# A nanobody against an eL8/eL30-family protein

The target is a ribosomal protein eL8/eL30/eS12/Gadd45 domain-containing protein from *Staphylococcus felis*, possibly a single domain of it.

Target sequence: MNHQSFLNFLGIAMRAGKVKTGEAVILTELKKKQLKLVLIAKDASKNTQHQMINKCNTYQIPYRIVCDRFELGNALGKSARVNVGITDQGFAKKLISMIDE

Starting nanobody: QVQLQESGGGLVQAGESLRLSCAASGGISRFQEMGWFRQAPGKEREFVASIVLEVDYTYAMDFVKGRFTISRDNSKNTLYLQMNSLKPEDTAVYYCAAARYLGGRLTPERVDYWGQGTQVTVSS

Folding the sequences together gives this model.
Amino acid sequence: MNHQSFLNFLGIAMRAGKVKTGEAVILTELKKKQLKLVLIAKDASKNTQHQMINKCNTYQIPYRIVCDRFELGNALGKSARVNVGITDQGFAKKLISMIDE
Amino acid sequence: QVQLQESGGGLVQAGESLRLSCAASGGISRFQEMGWFRQAPGKEREFVASIVLEVDYTYAMDFVKGRFTISRDNSKNTLYLQMNSLKPEDTAVYYCAAARYLGGRLTPERVDYWGQGTQVTVSS
């Protein structure tokens, strides 16, 4: 994966209003099936990672474990983030393709 | 070529245990998720349990929860399925599965590599 290209595109998704962050917000959007992808930081605690994976599997939402919390936060113009939700299918598919390359 | 080779199947009585092994040629580090599926005669292949290797997240279907445990040994490049309290309805061919990429629940569509299967027969 080209890290810089991925993080740049994540920033574009944020500016387009297609990104949610914050655990409570992401859990709410998961229950509504408004999320198309969840990104989980590699340096999140094991408990945080497992809880989010469990929720994504429960609501059948794709997820990826990528980057560290500071990379994710900086891409969004925010402080550290361990969970990032994508609400748009087109942005989600592109991000997945960049990760899976 | 990646090959998954199952072993440990056989004939056992109800209530007994078996441990299935799946050896991955070339190692398991190239996969992000591994799991077990099974197929009974006349039925479709069904998901049993999986593990997300990077974070050791395991999931098992309700019909085996509490009885089957998935685990792995990186030094031996091997995935295990410990099957306890076996029932006649557990009779099936068991397949090891590996996926290069993460997703939601492991499904046959997501599986990149299948093993050849090992028969488990549970008699009453």

Numbering is sequential along each chain, rather than by an antibody scheme. The site spans a target helix bearing His50, Ile53, Asn54 and Asn57, a strand from Tyr63 to Ile65, and Asp100 on another helix. Initially, the binder's CDR2 loop meets the first helix and Ile65, while CDR3 reaches Asn57, the strand and Asp100.

All structures and binding outcomes here are predictions, with no affinity measurements behind them. Each candidate is made from, and compared with, the best design so far.

## Candidate 1

Val55Ile enlarges a CDR2 residue that rests on target His50 and Ile65 and hydrogen-bonds to His50 through the backbone. Arg105Thr shortens a CDR3 residue with a backbone bond to target Asn57. The pair underperforms badly in silico. No reliable complex emerges, leaving the responsible mutation unclear.

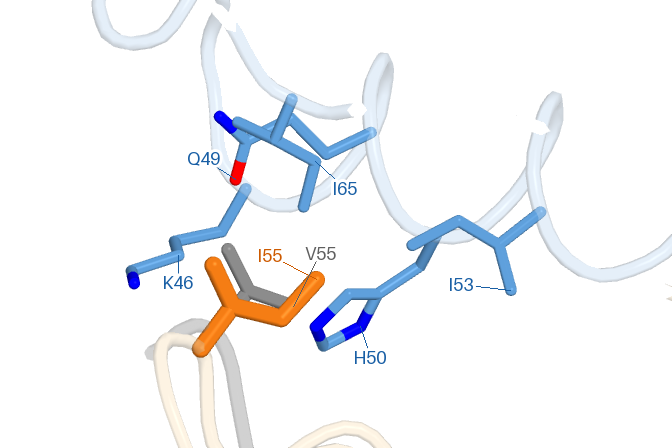
Val55Ile near target His50 and Ile65, with the old side chain gray, the new orange and target residues blue. These views use one predicted model apiece and draw its polar contacts as dashes; the text goes by what most predictions agree on, which may be fewer bonds.

## Candidate 2

Four mutations arrive together: Asp56Gln, which barely reaches target Lys46 and His50; Tyr57Trp, against His50, Ile53 and Asn54; Tyr101Pro, at Asp100; and Leu102Phe, on Tyr63 and Ile65. Predicted affinity is far lower, and the binder finds no convincing placement. Larger rings or proline's constrained backbone could each contribute.

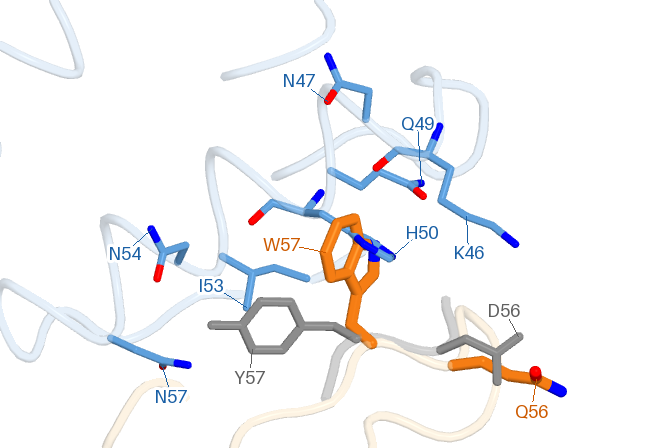
Tyr57Trp and Asp56Gln, overlaid on the earlier pose, near target Lys46, His50 and Asn54.

## Candidate 3

Tyr101His alters a CDR3 ring that lies against target Asp100 and hydrogen-bonds to its backbone. The calculation favors it, and His101 is carried forward. The packing remains but the hydrogen bond goes. A smaller polar ring may suit this acidic neighbor, though the contacts alone do not explain the gain.

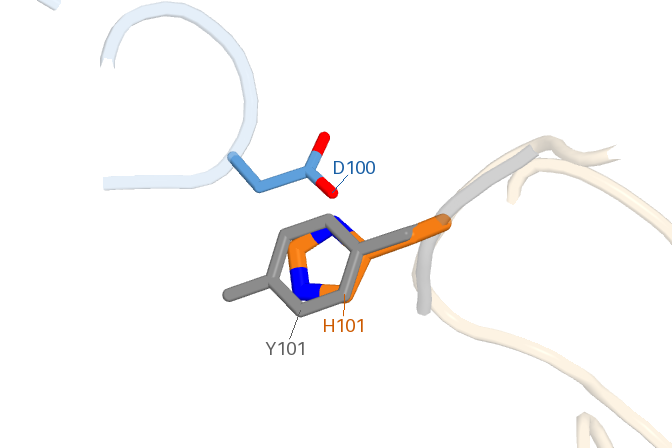
Tyr101His beside target Asp100.

## Candidate 4

Tyr57Trp enlarges the ring that covers the target helix and hydrogen-bonds to Asn54. Leu102Pro replaces a residue with a backbone bond to target Arg64. This candidate is strongly disfavored and yields no credible pose. Proline lacks a backbone NH and may disrupt pairing with the strand, but tryptophan could also be responsible.

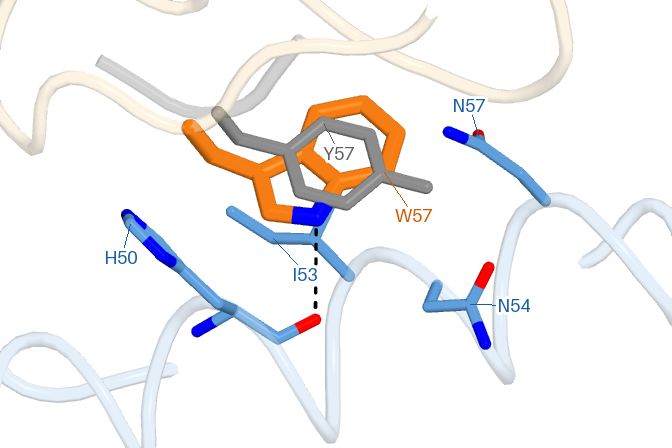
Tyr57Trp beside target His50, Ile53 and Asn54.

## Candidate 5

Asp56His removes an acid that now forms a salt bridge with target Lys46. Gly104Tyr adds a ring where glycine skims target Asn57 and Ile61 through Tyr63. Predicted affinity falls sharply. Tyr104 packs against target Gln60, Ile61 and Pro62, but the salt bridge and binder Arg105's backbone bond to Asn57 disappear. The added packing apparently cannot repay those losses.

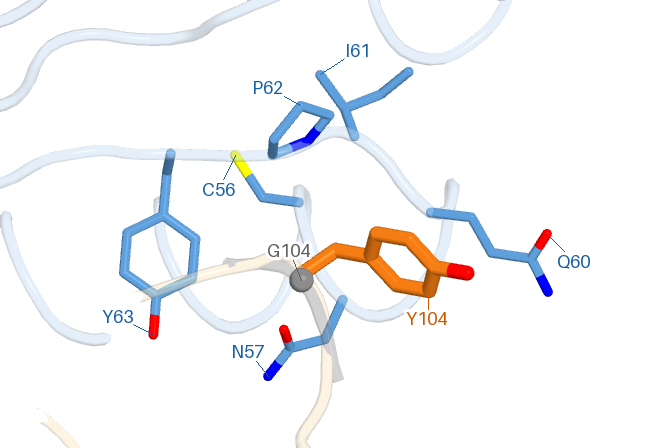
Gly104Tyr near target Gln60, Ile61 and Pro62.

## Candidate 6

Val55Leu and Tyr57Met reshape CDR2's contacts around target His50. Gly104Arg and Arg105Ser move a positive charge along CDR3, beside target Asn57. The combination greatly underperforms in silico. With both loops altered and no dependable pose, the cause cannot be assigned.

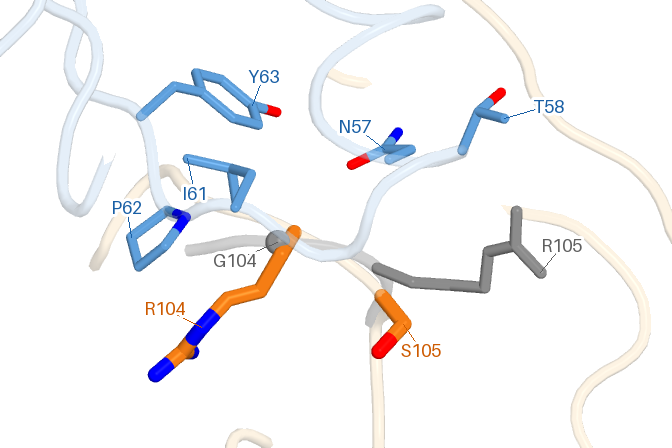
Gly104Arg and Arg105Ser, overlaid on the earlier pose, near target Asn57 and Ile61.

## Candidate 7

Tyr57Phe removes the hydroxyl from the ring bonded to target Asn54, while Leu102Phe puts a ring where leucine meets target Tyr63 and Ile65. The calculation heavily disfavors the pair and settles on no binding mode. Crowding at the strand is plausible, although neither mutation is tested alone.

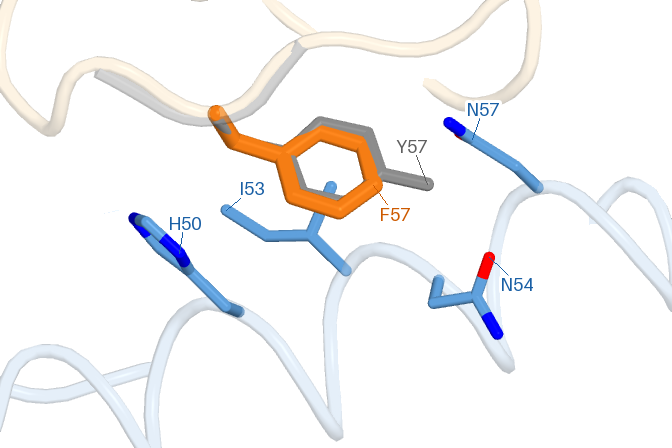
Tyr57Phe near target His50, Ile53 and Asn54.

## Candidate 8

Arg105Pro, alone, changes the residue whose backbone bonds to target Asn57. Predicted affinity is much lower. Proline packs against target Asn57 and Gln60, but the hydrogen bond is gone. Its ring occupies the backbone nitrogen, which suggests that this position needs a free NH.

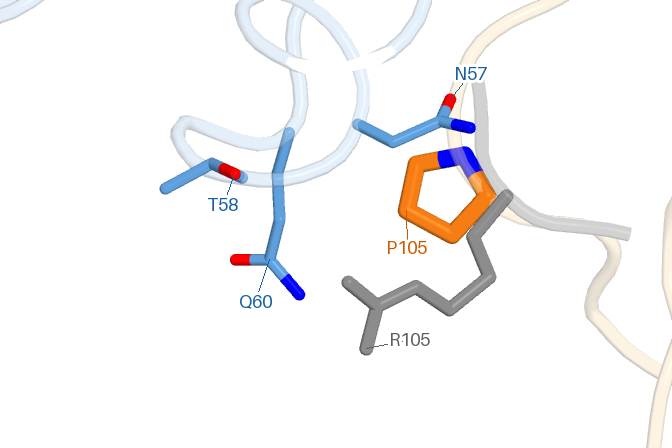
Arg105Pro beside target Asn57 and Gln60.

## Candidate 9

Asp56Glu lengthens the acid paired with target Lys46, and Tyr57Phe drops the hydroxyl near target Asn54. Together they outperform the best design so far in silico, and both are kept. The salt bridge and ring packing persist, while binder Tyr59 and Arg105 gain packing against target Asn57. The bond to Asn54 appears dispensable, which casts suspicion on Leu102Phe in candidate 7.

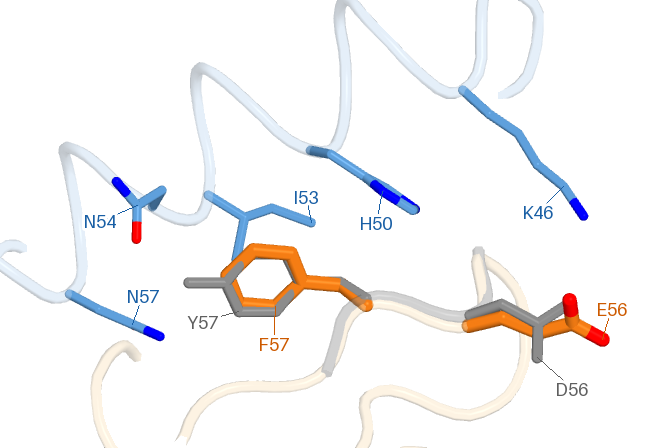
Tyr57Phe and Asp56Glu near target Lys46, His50 and Asn54.

## Candidate 10

Gly104Pro stiffens CDR3 where it grazes the target loop around Ile61, and Arg105Val shortens the residue held against target Asn57. Gln32Lys and Thr107Ser affect positions without steady target contact. Predicted affinity is higher, so all four are retained.

Pro104 packs against target Gln60 and Ile61, and Val105 preserves the backbone bond to Asn57. Binder Gly103 gains a backbone bond to Tyr63 and Val55 touches Gln49, while Tyr59 loses its packing on Asn57. A better-organized loop may explain the gain, but no mutation is isolated.

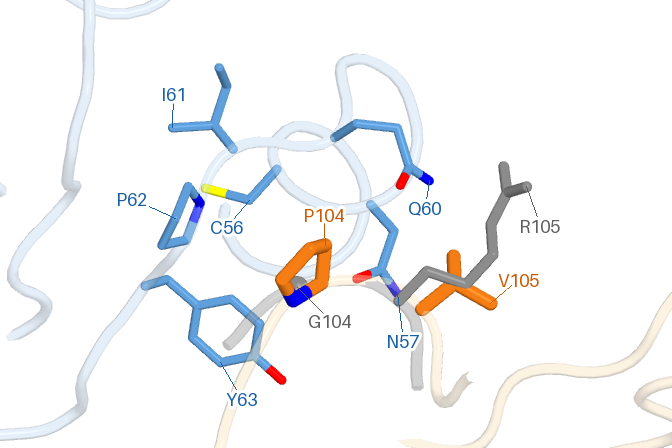
Gly104Pro and Arg105Val near target Asn57, Gln60 and Ile61.

## Candidate 11

Val52Ile enlarges a residue scarcely touching target Tyr63. Phe57Asn swaps the ring on target His50, Ile53 and Asn54 for a small amide. The result is strongly disfavored, with no trustworthy complex. Losing the aromatic cover over Ile53 is a likely contributor.

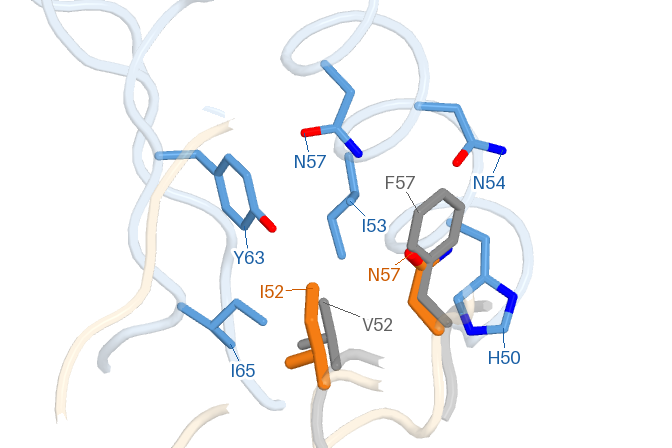
Phe57Asn and Val52Ile near target Ile53, Asn54 and Tyr63.

## Candidate 12

Val55Pro changes the residue with a backbone bond to target His50, and Leu102Tyr enlarges the one on target Tyr63 and Ile65. Predicted affinity drops steeply, and no clear pose forms. Either a lost backbone NH or excess bulk could account for it.

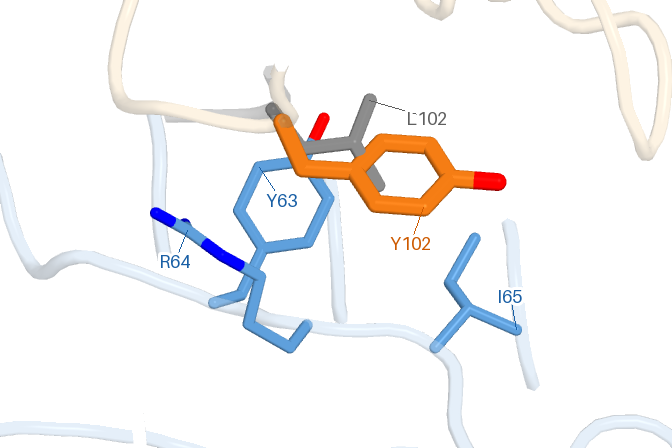
Leu102Tyr, overlaid on the earlier pose, near target Tyr63, Arg64 and Ile65.

## Candidate 13

Phe57Leu trades the ring on the target helix for a branched chain. Pro104Arg places a long, charged side chain where proline meets target Gln60 and Ile61. The candidate underperforms by a wide margin in silico and cannot be placed reliably. Both the flat ring and the loop's rigidity may be missed.

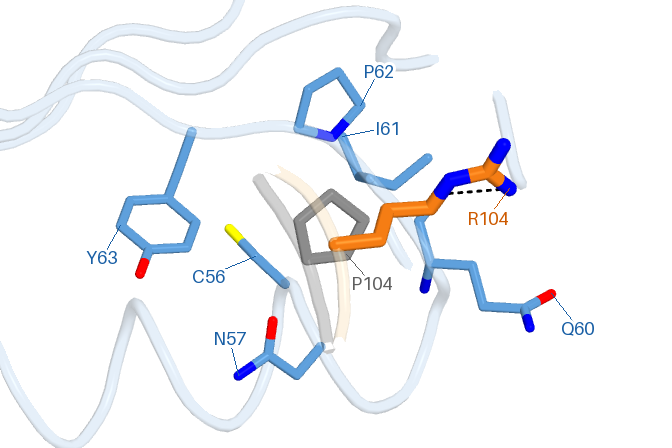
Pro104Arg near target Gln60, Ile61 and Pro62.

## Candidate 14

Leu102Lys puts a positive charge where leucine contacts target Tyr63 and Ile65. The calculation strongly disfavors this single mutation, giving no convincing complex. Lysine probably fits poorly against a nonpolar patch flanked by the target's positive Arg64.

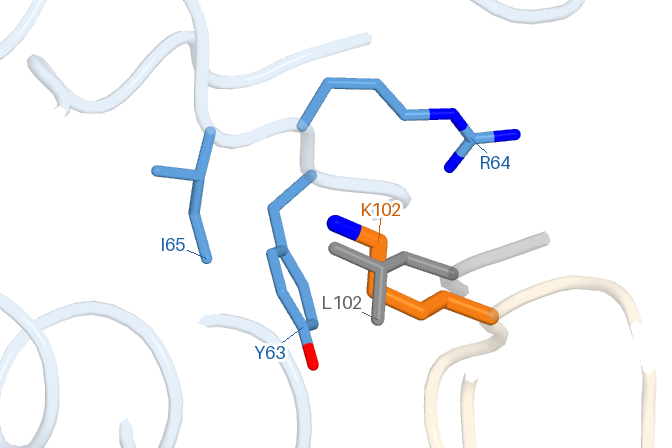
Leu102Lys beside target Tyr63, Arg64 and Ile65.

## Candidate 15

Glu54Ile and Tyr59Leu alter residues in light contact with target Lys42 and Asn57, respectively. Phe57Tyr restores the hydroxyl near target Asn54, and Leu102Gln makes the strand contact polar. Predicted affinity is far lower.

Tyr57 bonds to target Asn54, Gln102 bonds to the backbone of Ile65, and Glu56 regains its salt bridge with Lys46. However, binder positions 102 and 103 lose their hold on target Tyr63, and Pro104 leaves Ile61. The new polar contacts seem not to compensate for a loosened CDR3.

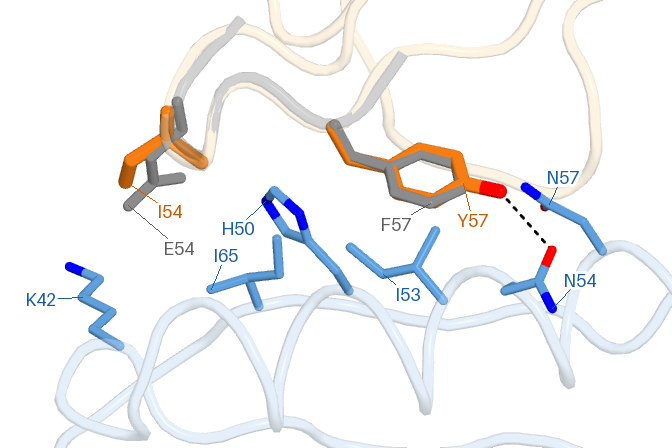
Phe57Tyr and Glu54Ile near target Lys42, Asn54 and Ile65.

## Candidate 16

Val52Phe and Leu102Trp add rings near target Tyr63, which valine brushes and leucine packs against. The pair is heavily disfavored in silico and has no credible pose. The space beside the strand may be too tight for this much bulk.

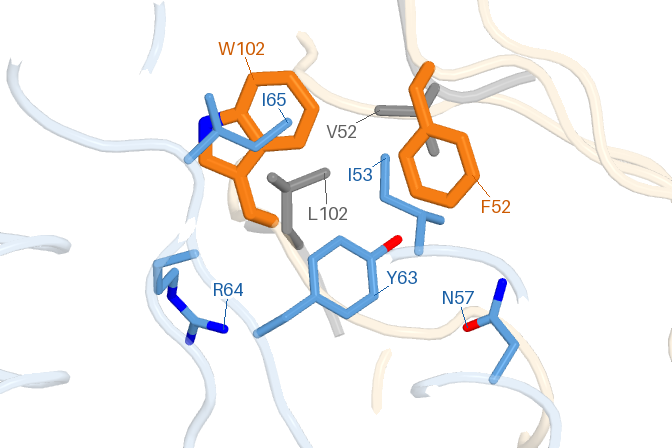
Leu102Trp and Val52Phe near target Tyr63 and Ile65.

## Candidate 17

Leu102Gly removes the side chain lying on target Tyr63 and Ile65, and Val105Ala trims the one on target Asn57. Predicted affinity is about unchanged, and neither mutation is adopted. Both positions keep their backbone bonds, and binder Gly103 shifts its bond from target Tyr63 to Arg64. Leucine's packing therefore looks expendable here, and other replacements may hurt more by what they add than by what they remove.

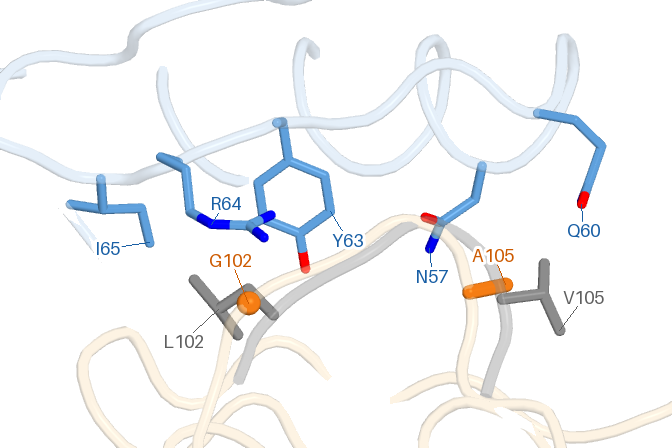
Leu102Gly and Val105Ala near target Asn57, Tyr63 and Arg64.

## Candidate 18

Tyr59Trp broadens a CDR2 ring that only grazes target Asn54 and Asn57. Ile28Thr changes a CDR1 residue with no steady contact. The candidate outperforms in silico, and both mutations are kept. Trp59 packs against both asparagines, although binder Gly103 loses its bond to target Tyr63. The wider ring is the likelier source of the gain, though it is not tested alone.

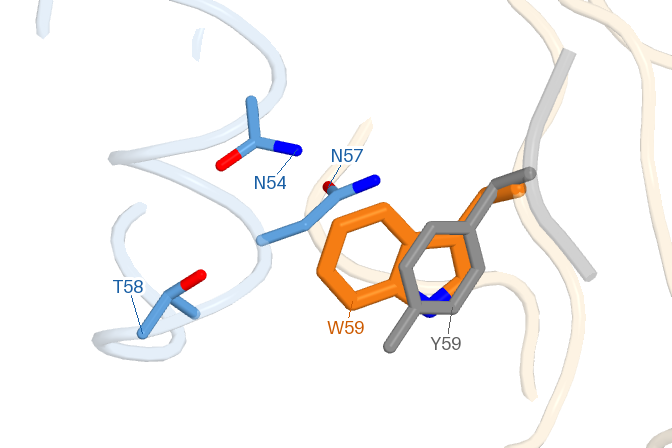
Tyr59Trp beside target Asn54 and Asn57.

## Candidate 19

Leu102Arg introduces charge at the contact with target Tyr63 and Ile65, and Gly103Tyr adds a ring where glycine skims target Tyr63 and Arg64. Predicted affinity is much lower. Tyr103 packs against both residues and Trp59 reaches target Thr58, but Arg102 loses the packing and backbone bond to the strand, and Val105 no longer packs on Asn57. Repulsion from target Arg64 may contribute.

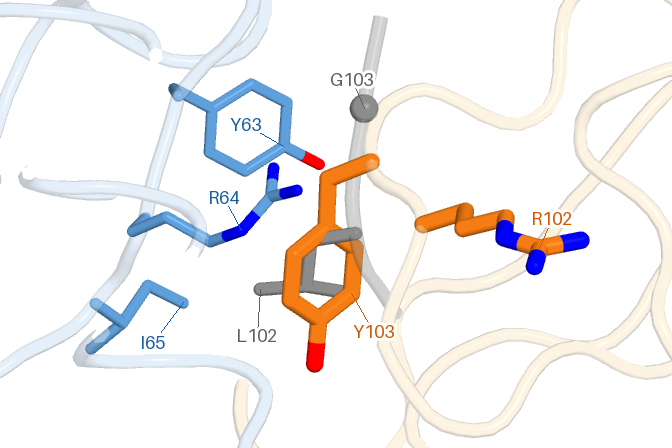
Leu102Arg and Gly103Tyr near target Tyr63, Arg64 and Ile65.

## The final design

Candidate 18 is the best overall, with a confidently modelled interface and far higher predicted affinity than the start. It carries Ile28Thr, Gln32Lys, Asp56Glu, Tyr57Phe, Tyr59Trp, Tyr101His, Gly104Pro, Arg105Val and Thr107Ser.

Final sequence: QVQLQESGGGLVQAGESLRLSCAASGGTSRFKEMGWFRQAPGKEREFVASIVLEVEFTWAMDFVKGRFTISRDNSKNTLYLQMNSLKPEDTAVYYCAAARHLGPVLSPERVDYWGQGTQVTVSS

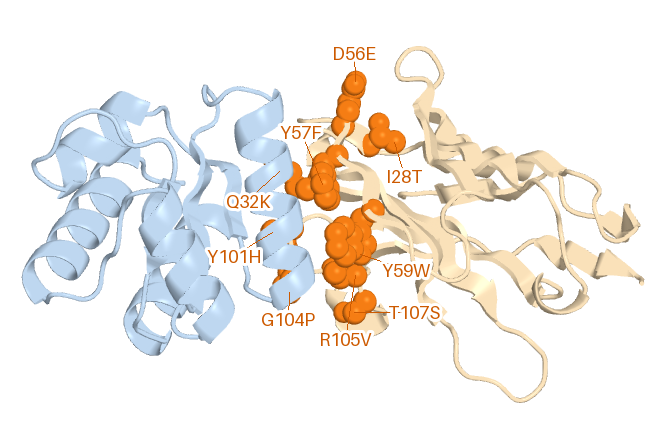
The final complex, with the target pale blue, the binder pale orange and mutated side chains as orange spheres.

## What this target wants

Along the target helix, the predictions favor a compact valine and two aromatic rings in CDR2: Val55 at Gln49 and His50, Phe57 over His50, Ile53 and Asn54, and Trp59 against Asn54 and Asn57. Acids complement the nearby target lysines. Binder Glu54 pairs with Lys42 in the final model, while the bridge from position 56 to Lys46 comes and goes.

In CDR3, they favor His101 beside target Asp100 and Pro104 against Gln60, Ile61 and Pro62. Backbone hydrogen bonds from binder position 102 to target Arg64, and from 105 to Asn57, appear to matter more than those side chains. Leucine or glycine serves at 102, and valine or alanine at 105.

The predictions argue against proline at the backbone-bonded positions 55, 102 and 105, positive charge or aromatic bulk at 102, and nonaromatic residues at 57. Only Arg105Pro and Leu102Lys test these warnings singly; the rest are inferred from combinations.